# Side-chain swaps in an antibody Fv against a Nocardia DUF732 protein

The target is a DUF732 domain-containing protein from Nocardia.

Target sequence: MVSAPSATAVTVSRFISCVTTEAPGTTAHPENSGLGPASQTTCGEFRKLDIEGEKSLMDRILAENPGSKFDGSPNVALGTAKLVCLSKSEADKPVAVAIGMVTE

Starting Fv, numbered sequentially along each chain: VH: EVQLVESGAEVVKPGASVKMSCKASGYTFTDYEIHWIKQTPGQGLEWIGAIDPGTGKTSYTQKFKVKATLTSDKSSSTAYMQLSSLTSEDSAVYFCARLDTYIPLVFDYWGQGTSVTVSS VL: DIVMTQSPASLTVSLGQRATISCRASKSVKVVKFNYMHWYQQRPGQPPKLLIYLASTLASGVPARFNGSGSGTDFTLNIHPVEEEDAATYYCQHSFQDPFTFGSGTKLEIK

Predicted starting complex, target first:
Amino acid sequence: MVSAPSATAVTVSRFISCVTTEAPGTTAHPENSGLGPASQTTCGEFRKLDIEGEKSLMDRILAENPGSKFDGSPNVALGTAKLVCLSKSEADKPVAVAIGMVTE
Amino acid sequence: EVQLVESGAEVVKPGASVKMSCKASGYTFTDYEIHWIKQTPGQGLEWIGAIDPGTGKTSYTQKFKVKATLTSDKSSSTAYMQLSSLTSEDSAVYFCARLDTYIPLVFDYWGQGTSVTVSS
Amino acid sequence: DIVMTQSPASLTVSLGQRATISCRASKSVKVVKFNYMHWYQQRPGQPPKLLIYLASTLASGVPARFNGSGSGTDFTLNIHPVEEEDAATYYCQHSFQDPFTFGSGTKLEIK
């Protein structure tokens, strides 16, 4: 069983495995595979969220990127995301990249 | 129209506590943080802290961590600040202000201020 | 804490002339293209009122004679032409990080 992954192989990633539950609001983006699941969220996806969704997603992005320049400033991260993601040209860019939190 | 209406002036003795209110109307109360700002006679503006009415989460400056307690009541769209162990240095006007989460991090609407006078 | 240093502490300007108020942050308040620095106007007996946000954008209803400029650490508020209703105290404020801090204020008087 892929029930207790500590370190291993084929079905999982472990093995196995593999928690099959995906967090809501994340979509795989192969070009951004170096980023955690929340950090892969694009500006286009971010703009569709309501204010509670925006706050929740940004909290997850910050948790995926400890030590970023936004540590201790979650409202600045959120506010910068809301401003940057208004531009349609940013729609396909991960929010975390668009606000300068990460380079990838 | 967005309004923040604060409770009336308080004259109190040293060592007492006061609890002031900030009633919001004209918008969805739980969508915006309420922040509190102290203005001393002679013109200092000093940020005290904030509450998110949707989650109940609070933050405070180190200076006010013990002095101030922020709460809110969703059902009445009202935020509260309690100040404890008052001294003459707490005599001030206290404003509540809404943090505009759609135009980043500005205080777009302010209450009229609650005057607190601590006199012996 | 980020210190916001305003100058001058007070100024007196004739009607129709230019008032210039400076604000300097002890640390840059810029993220990407956005300066998290704002100007407020406070008339006597009233709460502060948002005047300019993100360094240079006028708040709704604010007349075009108000102009904000600057970036990073150095910011300027200009009022031209100055009108009698502009007599007030002006504050800069950053929202770059907790705690938000204000400048000490600039009192504008009209002669």

All structures are computed, and every statement about binding rests on prediction rather than measurement.

## Design 1: VH E33Q / VL V32L

This pair of swaps gives a better predicted binder than the starting Fv. In CDR-H1, VH E33 only grazes target N75, whereas the neutral amide of glutamine hydrogen-bonds to it. In CDR-L1, VL L32 rests against target I99, as valine does.

Nearby, VH L99 gains contact with target N75, and the VL D98 backbone bonds to target S73. VL Y36 picks up target L83 but loses its hydrogen bond to the target T80 backbone. The glutamine's bond may explain the gain, though neither swap is tested alone. This design becomes the reference, on which further swaps are made.

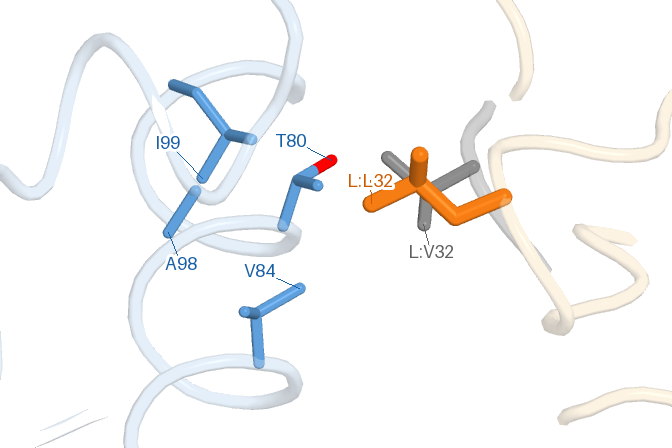
VL V32L near target T80, V84, A98 and I99, with the old side chain gray, the new one orange and target residues blue. The close-ups each come from a single predicted structure, whose polar contacts are dashed; the discussion ignores those that don't recur across predictions.

## Design 2: VH L99F/T101I/P104G

Together, these CDR-H3 swaps are a predicted gain. VH T101 only brushes target I51 and K82, while isoleucine settles against N75 and L78 on a target helix. VH F99 keeps leucine's contact with target N75. Glycine at VH 104 gives up proline's packing against target L78 and G79.

VH Y102 now engages target I51 and K82, and VL Y36 regains its bond to the target T80 backbone, although the bond to target S73 disappears. Larger nonpolar side chains and a more flexible loop may fit the helix better. All three swaps enter the reference.

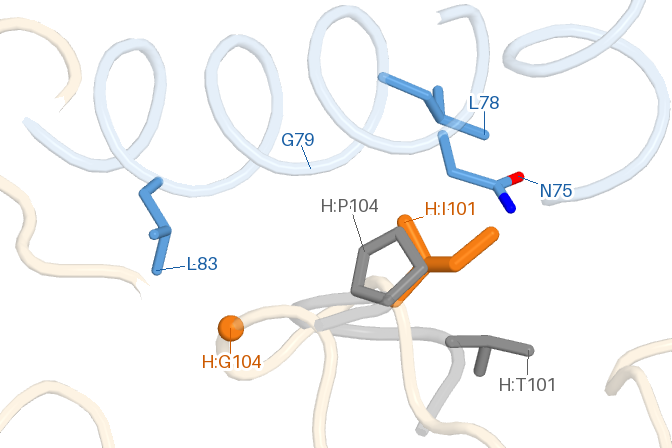
VH T101I/P104G with target N75, L78, G79 and L83, the old binder superimposed on the new pose.

## Design 3: VH I101L / VL F34Y/F96M

The combination is predicted to be tolerated, with no clear gain. VH L101 keeps target L78 and trades N75 for G79. In CDR-L1, VL Y34 retains target L83 and V84 but not T80. In CDR-L3, VL M96 skims target V76 just as phenylalanine does. These similar side chains seem to preserve enough packing, and the reference stands.

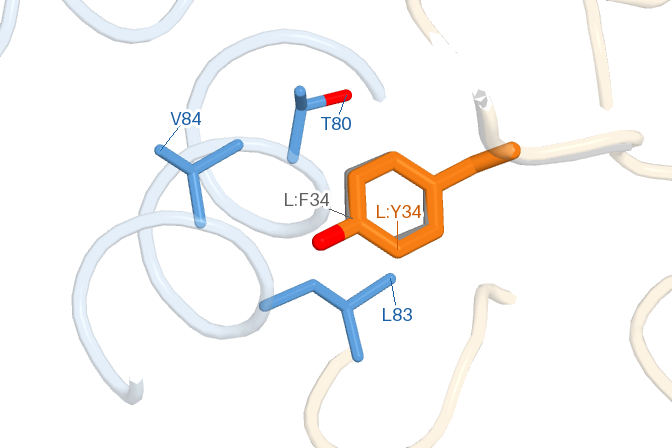
VL F34Y beside target T80, L83 and V84.

## Design 4: VH V106I

This CDR-H3 swap leaves predicted binding about the same. Neither side chain holds a lasting contact with the target. Neighboring VH L105 adds contact with target G79 to no evident benefit, and the swap is not kept.

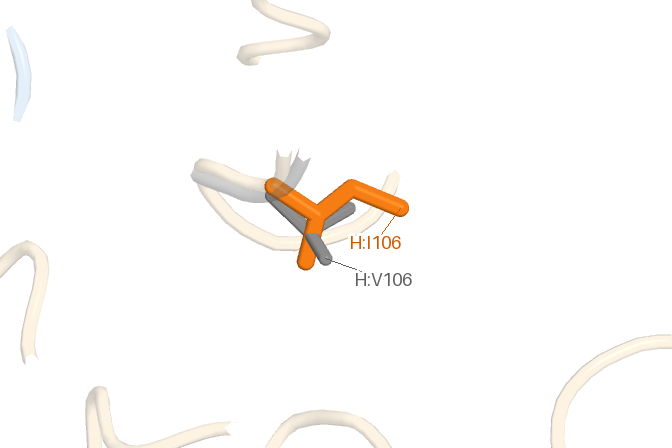
VH V106I, with no target residue near enough to show.

## Design 5: VH D100N

This CDR-H3 swap is predicted to be advantageous. Neither aspartate nor asparagine steadily touches the target, so contacts do not explain the gain. Removing a negative charge at nearly constant size might affect the loop's conformation or electrostatics. The swap is carried forward.

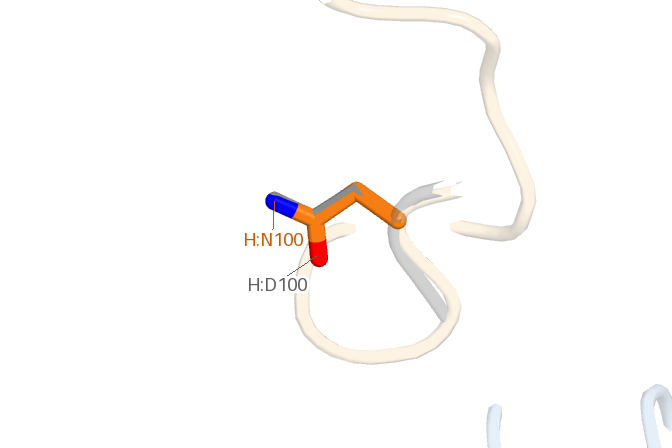
VH D100N, with the old binder overlaid on the new pose and no target residue within drawing range.

## Design 6: VL F96V/F100L

Replacing these CDR-L3 phenylalanines yields a better predicted binder. VL 96 stays at the fringe of target V76, and VL 100 has no persistent target contact before or after. The contacts offer no reason for the gain, and it cannot be assigned to either swap. Both join the reference.

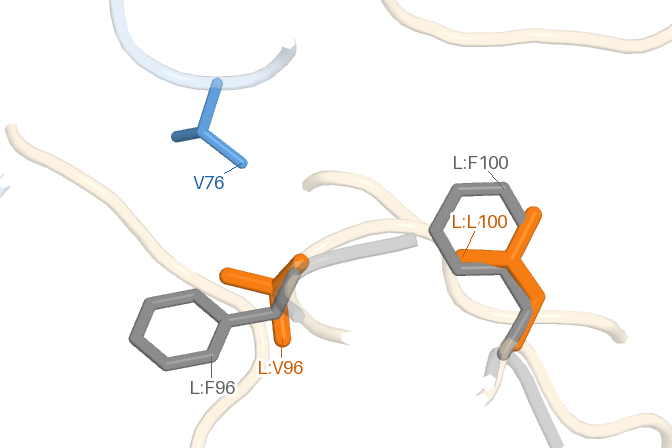
VL F96V/F100L with target V76.

## Design 7: VH F99I/L105R

The result is a large predicted loss. In the reference, VH F99 lies against target N75, and VH L105 against target N75 and V76. The variant cannot be placed reliably on the target, so its contacts are unknown. A long, charged arginine plausibly fits poorly where leucine meets valine, but losing the aromatic ring at VH 99 may also matter. Neither swap is kept.

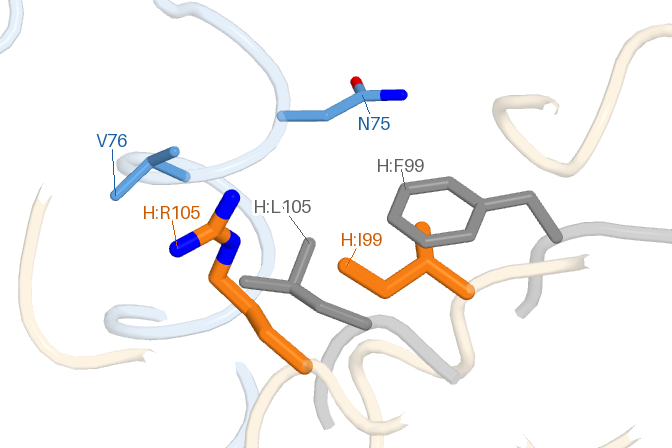
VH F99I/L105R with target N75 and V76.

## Design 8: VH I101S/Y102R

This design is a poorer predicted binder than the reference. Serine at VH 101 loses isoleucine's packing against target N75 and L78, and only grazes G79 and K82. Arginine at VH 102 still reaches target I51 and K82, but loses L78 and brings a positive charge close to that of K82. Reduced nonpolar contact and repulsion are both plausible causes. The pair is dropped.

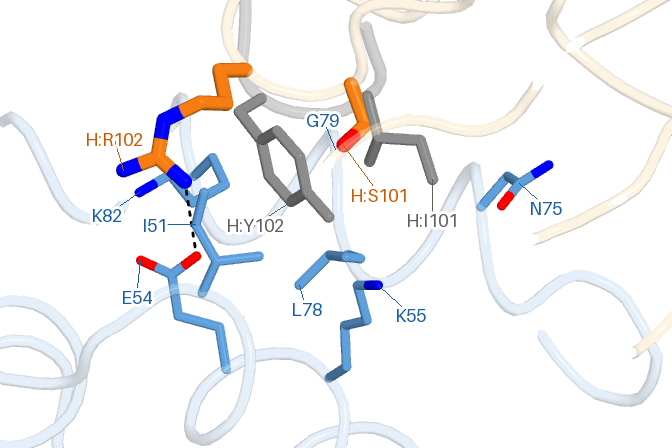
VH I101S/Y102R among target residues including I51, N75, L78 and K82.

## Design 9: VL L32I

The swap is predicted to be neutral. Isoleucine meets target I99 as leucine does, while nearby VL F34 loses contact with target T80. The site appears to accept either branching pattern, and the reference keeps leucine.

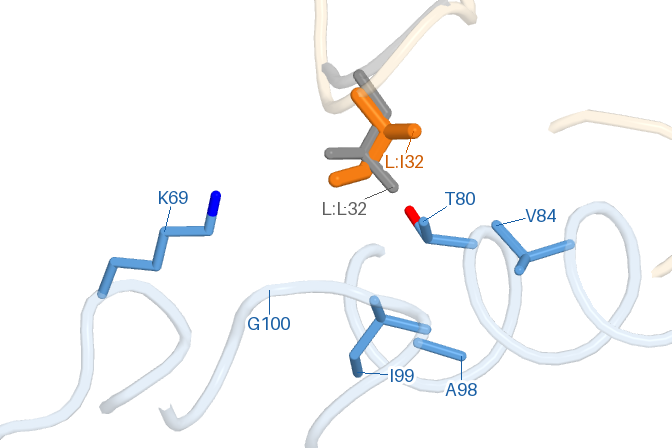
VL L32I near target residues including T80, V84, A98 and I99.

## Design 10: VL F34L

Leucine here is predicted to be tolerated. It maintains phenylalanine's contacts with target T80 and L83 but falls short of V84. VL Y36 and L54 also lose target L83, and the VH T30 backbone loses its hydrogen bond to target K55. The similar outcome suggests that these contacts, and the ring itself, are dispensable in this setting. The reference is unchanged.

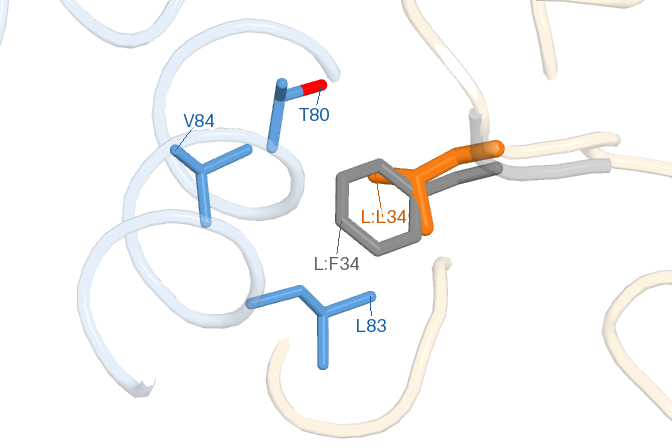
VL F34L against target T80, L83 and V84.

## Design 11: VH F99L/I101V

These swaps are predicted to be damaging. VH L99 makes only glancing contact with target N75, where phenylalanine packs. VH V101 keeps isoleucine's partners, target N75 and L78, while VL F34 loses target T80. Weaker packing at VH 99 is a likely contributor, though the shorter valine may share the cost. Both are set aside.

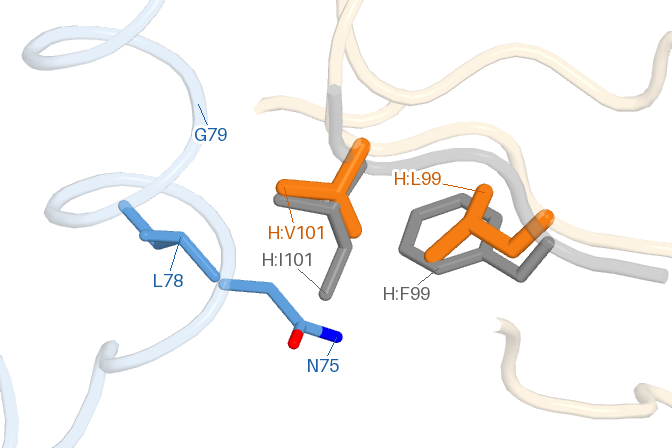
VH F99L/I101V with target N75, L78 and G79.

## Design 12: VH L105F / VL F34I

This pair makes a far poorer predicted binder. The reference sets VH L105 against target N75 and V76, and VL F34 against target T80, L83 and V84. No dependable arrangement emerges for the variant. Because VL 34 accepts leucine and tyrosine, crowding by the ring at VH 105 is a reasonable suspicion, but β-branched isoleucine could also fit badly. The reference stands.

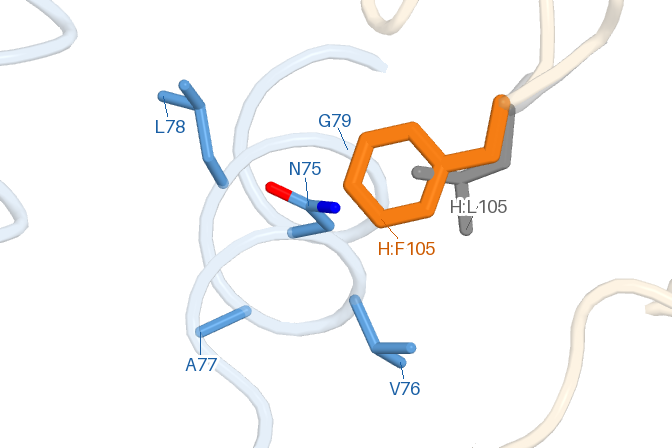
VH L105F with target N75 through G79, the variant placed on the earlier design's pose.

## Design 13: VH D52N/I103T / VL L54F

The combination brings a large predicted loss. In CDR-H2, neutral VH N52 loses aspartate's salt bridge to target K55. VH T103 loses isoleucine's marginal contact with target L83. In CDR-L2, VL F54 still meets target L83, but VL Y36 loses both that residue and its bond to the target T80 backbone. The missing salt bridge and the disturbed tyrosine could each contribute. None of the swaps is retained.

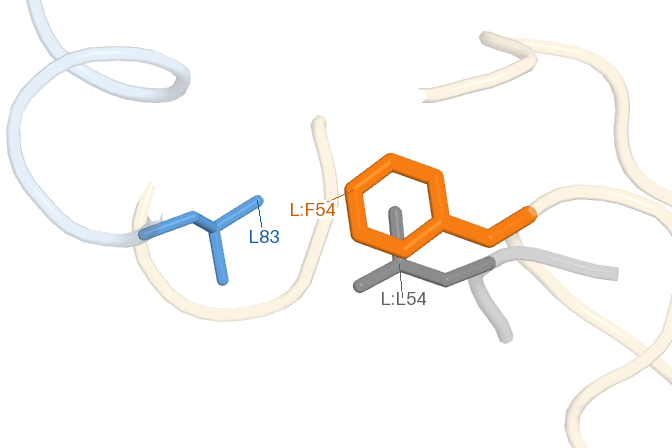
VL L54F beside target L83.

## Design 14: VH F99L / VL V31A/L32M

This design is a predicted loss. VH L99 again scarcely reaches target N75. In CDR-L1, VL A31 gives up valine's packing against target F70 and only brushes V76 and T80. VL M32 keeps target I99 and adds T80, which VL F34 loses. As in design 11, the result is consistent with a preference for phenylalanine at VH 99, although the VL swaps may also contribute. The reference is retained.

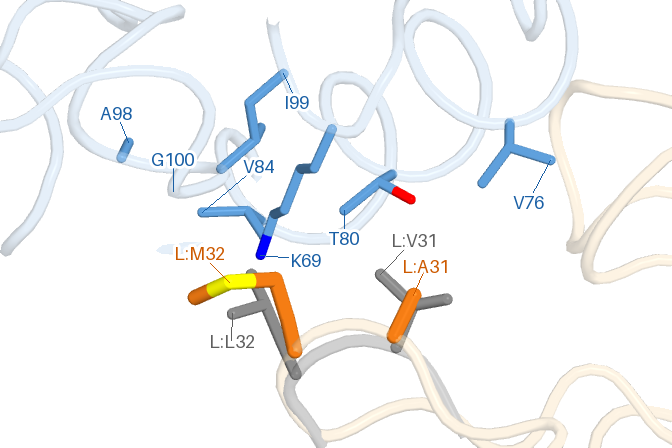
VL V31A/L32M with target residues including V76, T80, V84 and I99.

## Design 15: VL F34L/Y36L

The pair is predicted to be severely damaging. VL Y36 hydrogen-bonds to the side chain and backbone of target T80 and leans on L83, whereas leucine has no hydroxyl and only skims both residues. VL L34 keeps target L83 but loses T80 and V84. The Fv shifts, and VH F99 and I101 come away from target N75 while other contacts form.

Since VL F34L alone is tolerated, the loss points to VL Y36L, at least in this pairing. The tyrosine probably helps set the Fv's position. Neither swap is kept.

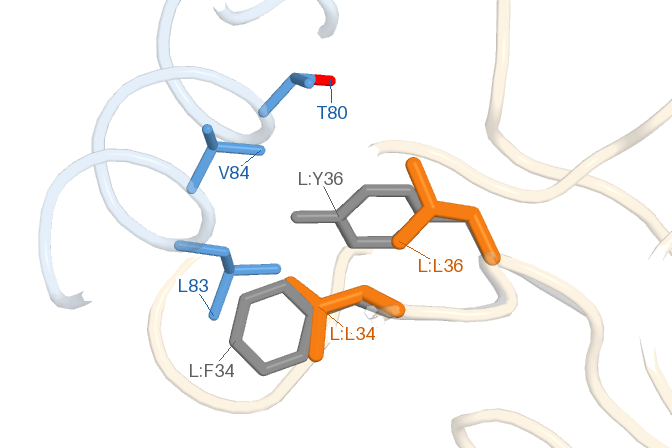
VL F34L/Y36L with target T80, L83 and V84, the old binder overlaid on the new pose.

## Final design: VH E33Q/L99F/D100N/T101I/P104G / VL V32L/F96V/F100L

Design 6 is the best overall. It is a far better predicted binder than the starting Fv, and its interface is modelled with confidence.

Final sequence: VH: EVQLVESGAEVVKPGASVKMSCKASGYTFTDYQIHWIKQTPGQGLEWIGAIDPGTGKTSYTQKFKVKATLTSDKSSSTAYMQLSSLTSEDSAVYFCARFNIYIGLVFDYWGQGTSVTVSS VL: DIVMTQSPASLTVSLGQRATISCRASKSVKVLKFNYMHWYQQRPGQPPKLLIYLASTLASGVPARFNGSGSGTDFTLNIHPVEEEDAATYYCQHSVQDPLTFGSGTKLEIK

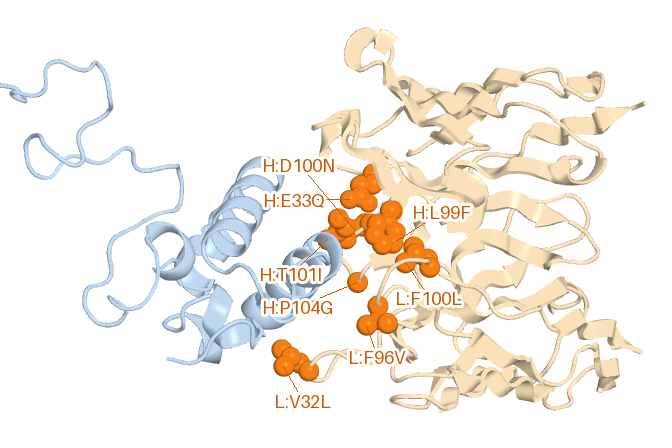
The final complex, with the target pale blue, the binder pale orange and side chains that differ from the start as orange spheres.

The predictions favor substantial nonpolar side chains along the target's N75–V84 helical surface. In VH, these are aromatic F99 at target N75, aliphatic I101 at N75 and L78, aromatic Y102 at I51, L78 and K82, and L105 at N75 and V76. In VL, F34 and L54 cover target L83, V31 meets target F70, and L32 meets target I99. Isoleucine also serves at VL 32, and leucine at VL 34.

The favored polar partners are the VL Y36 hydroxyl for target T80, the acidic VH D52 for target K55, and the VH Q33 amide for target N75. VH N100 and the VL V96/L100 pair are also preferred, despite little or no direct contact.

The predictions argue against removing the VL 36 tyrosine. With less certainty, because these swaps come in groups, they also disfavor arginine or phenylalanine at VH 105, neutralizing VH D52, shrinking VH F99, VH I101 or VL V31, and placing positive charge beside target K82.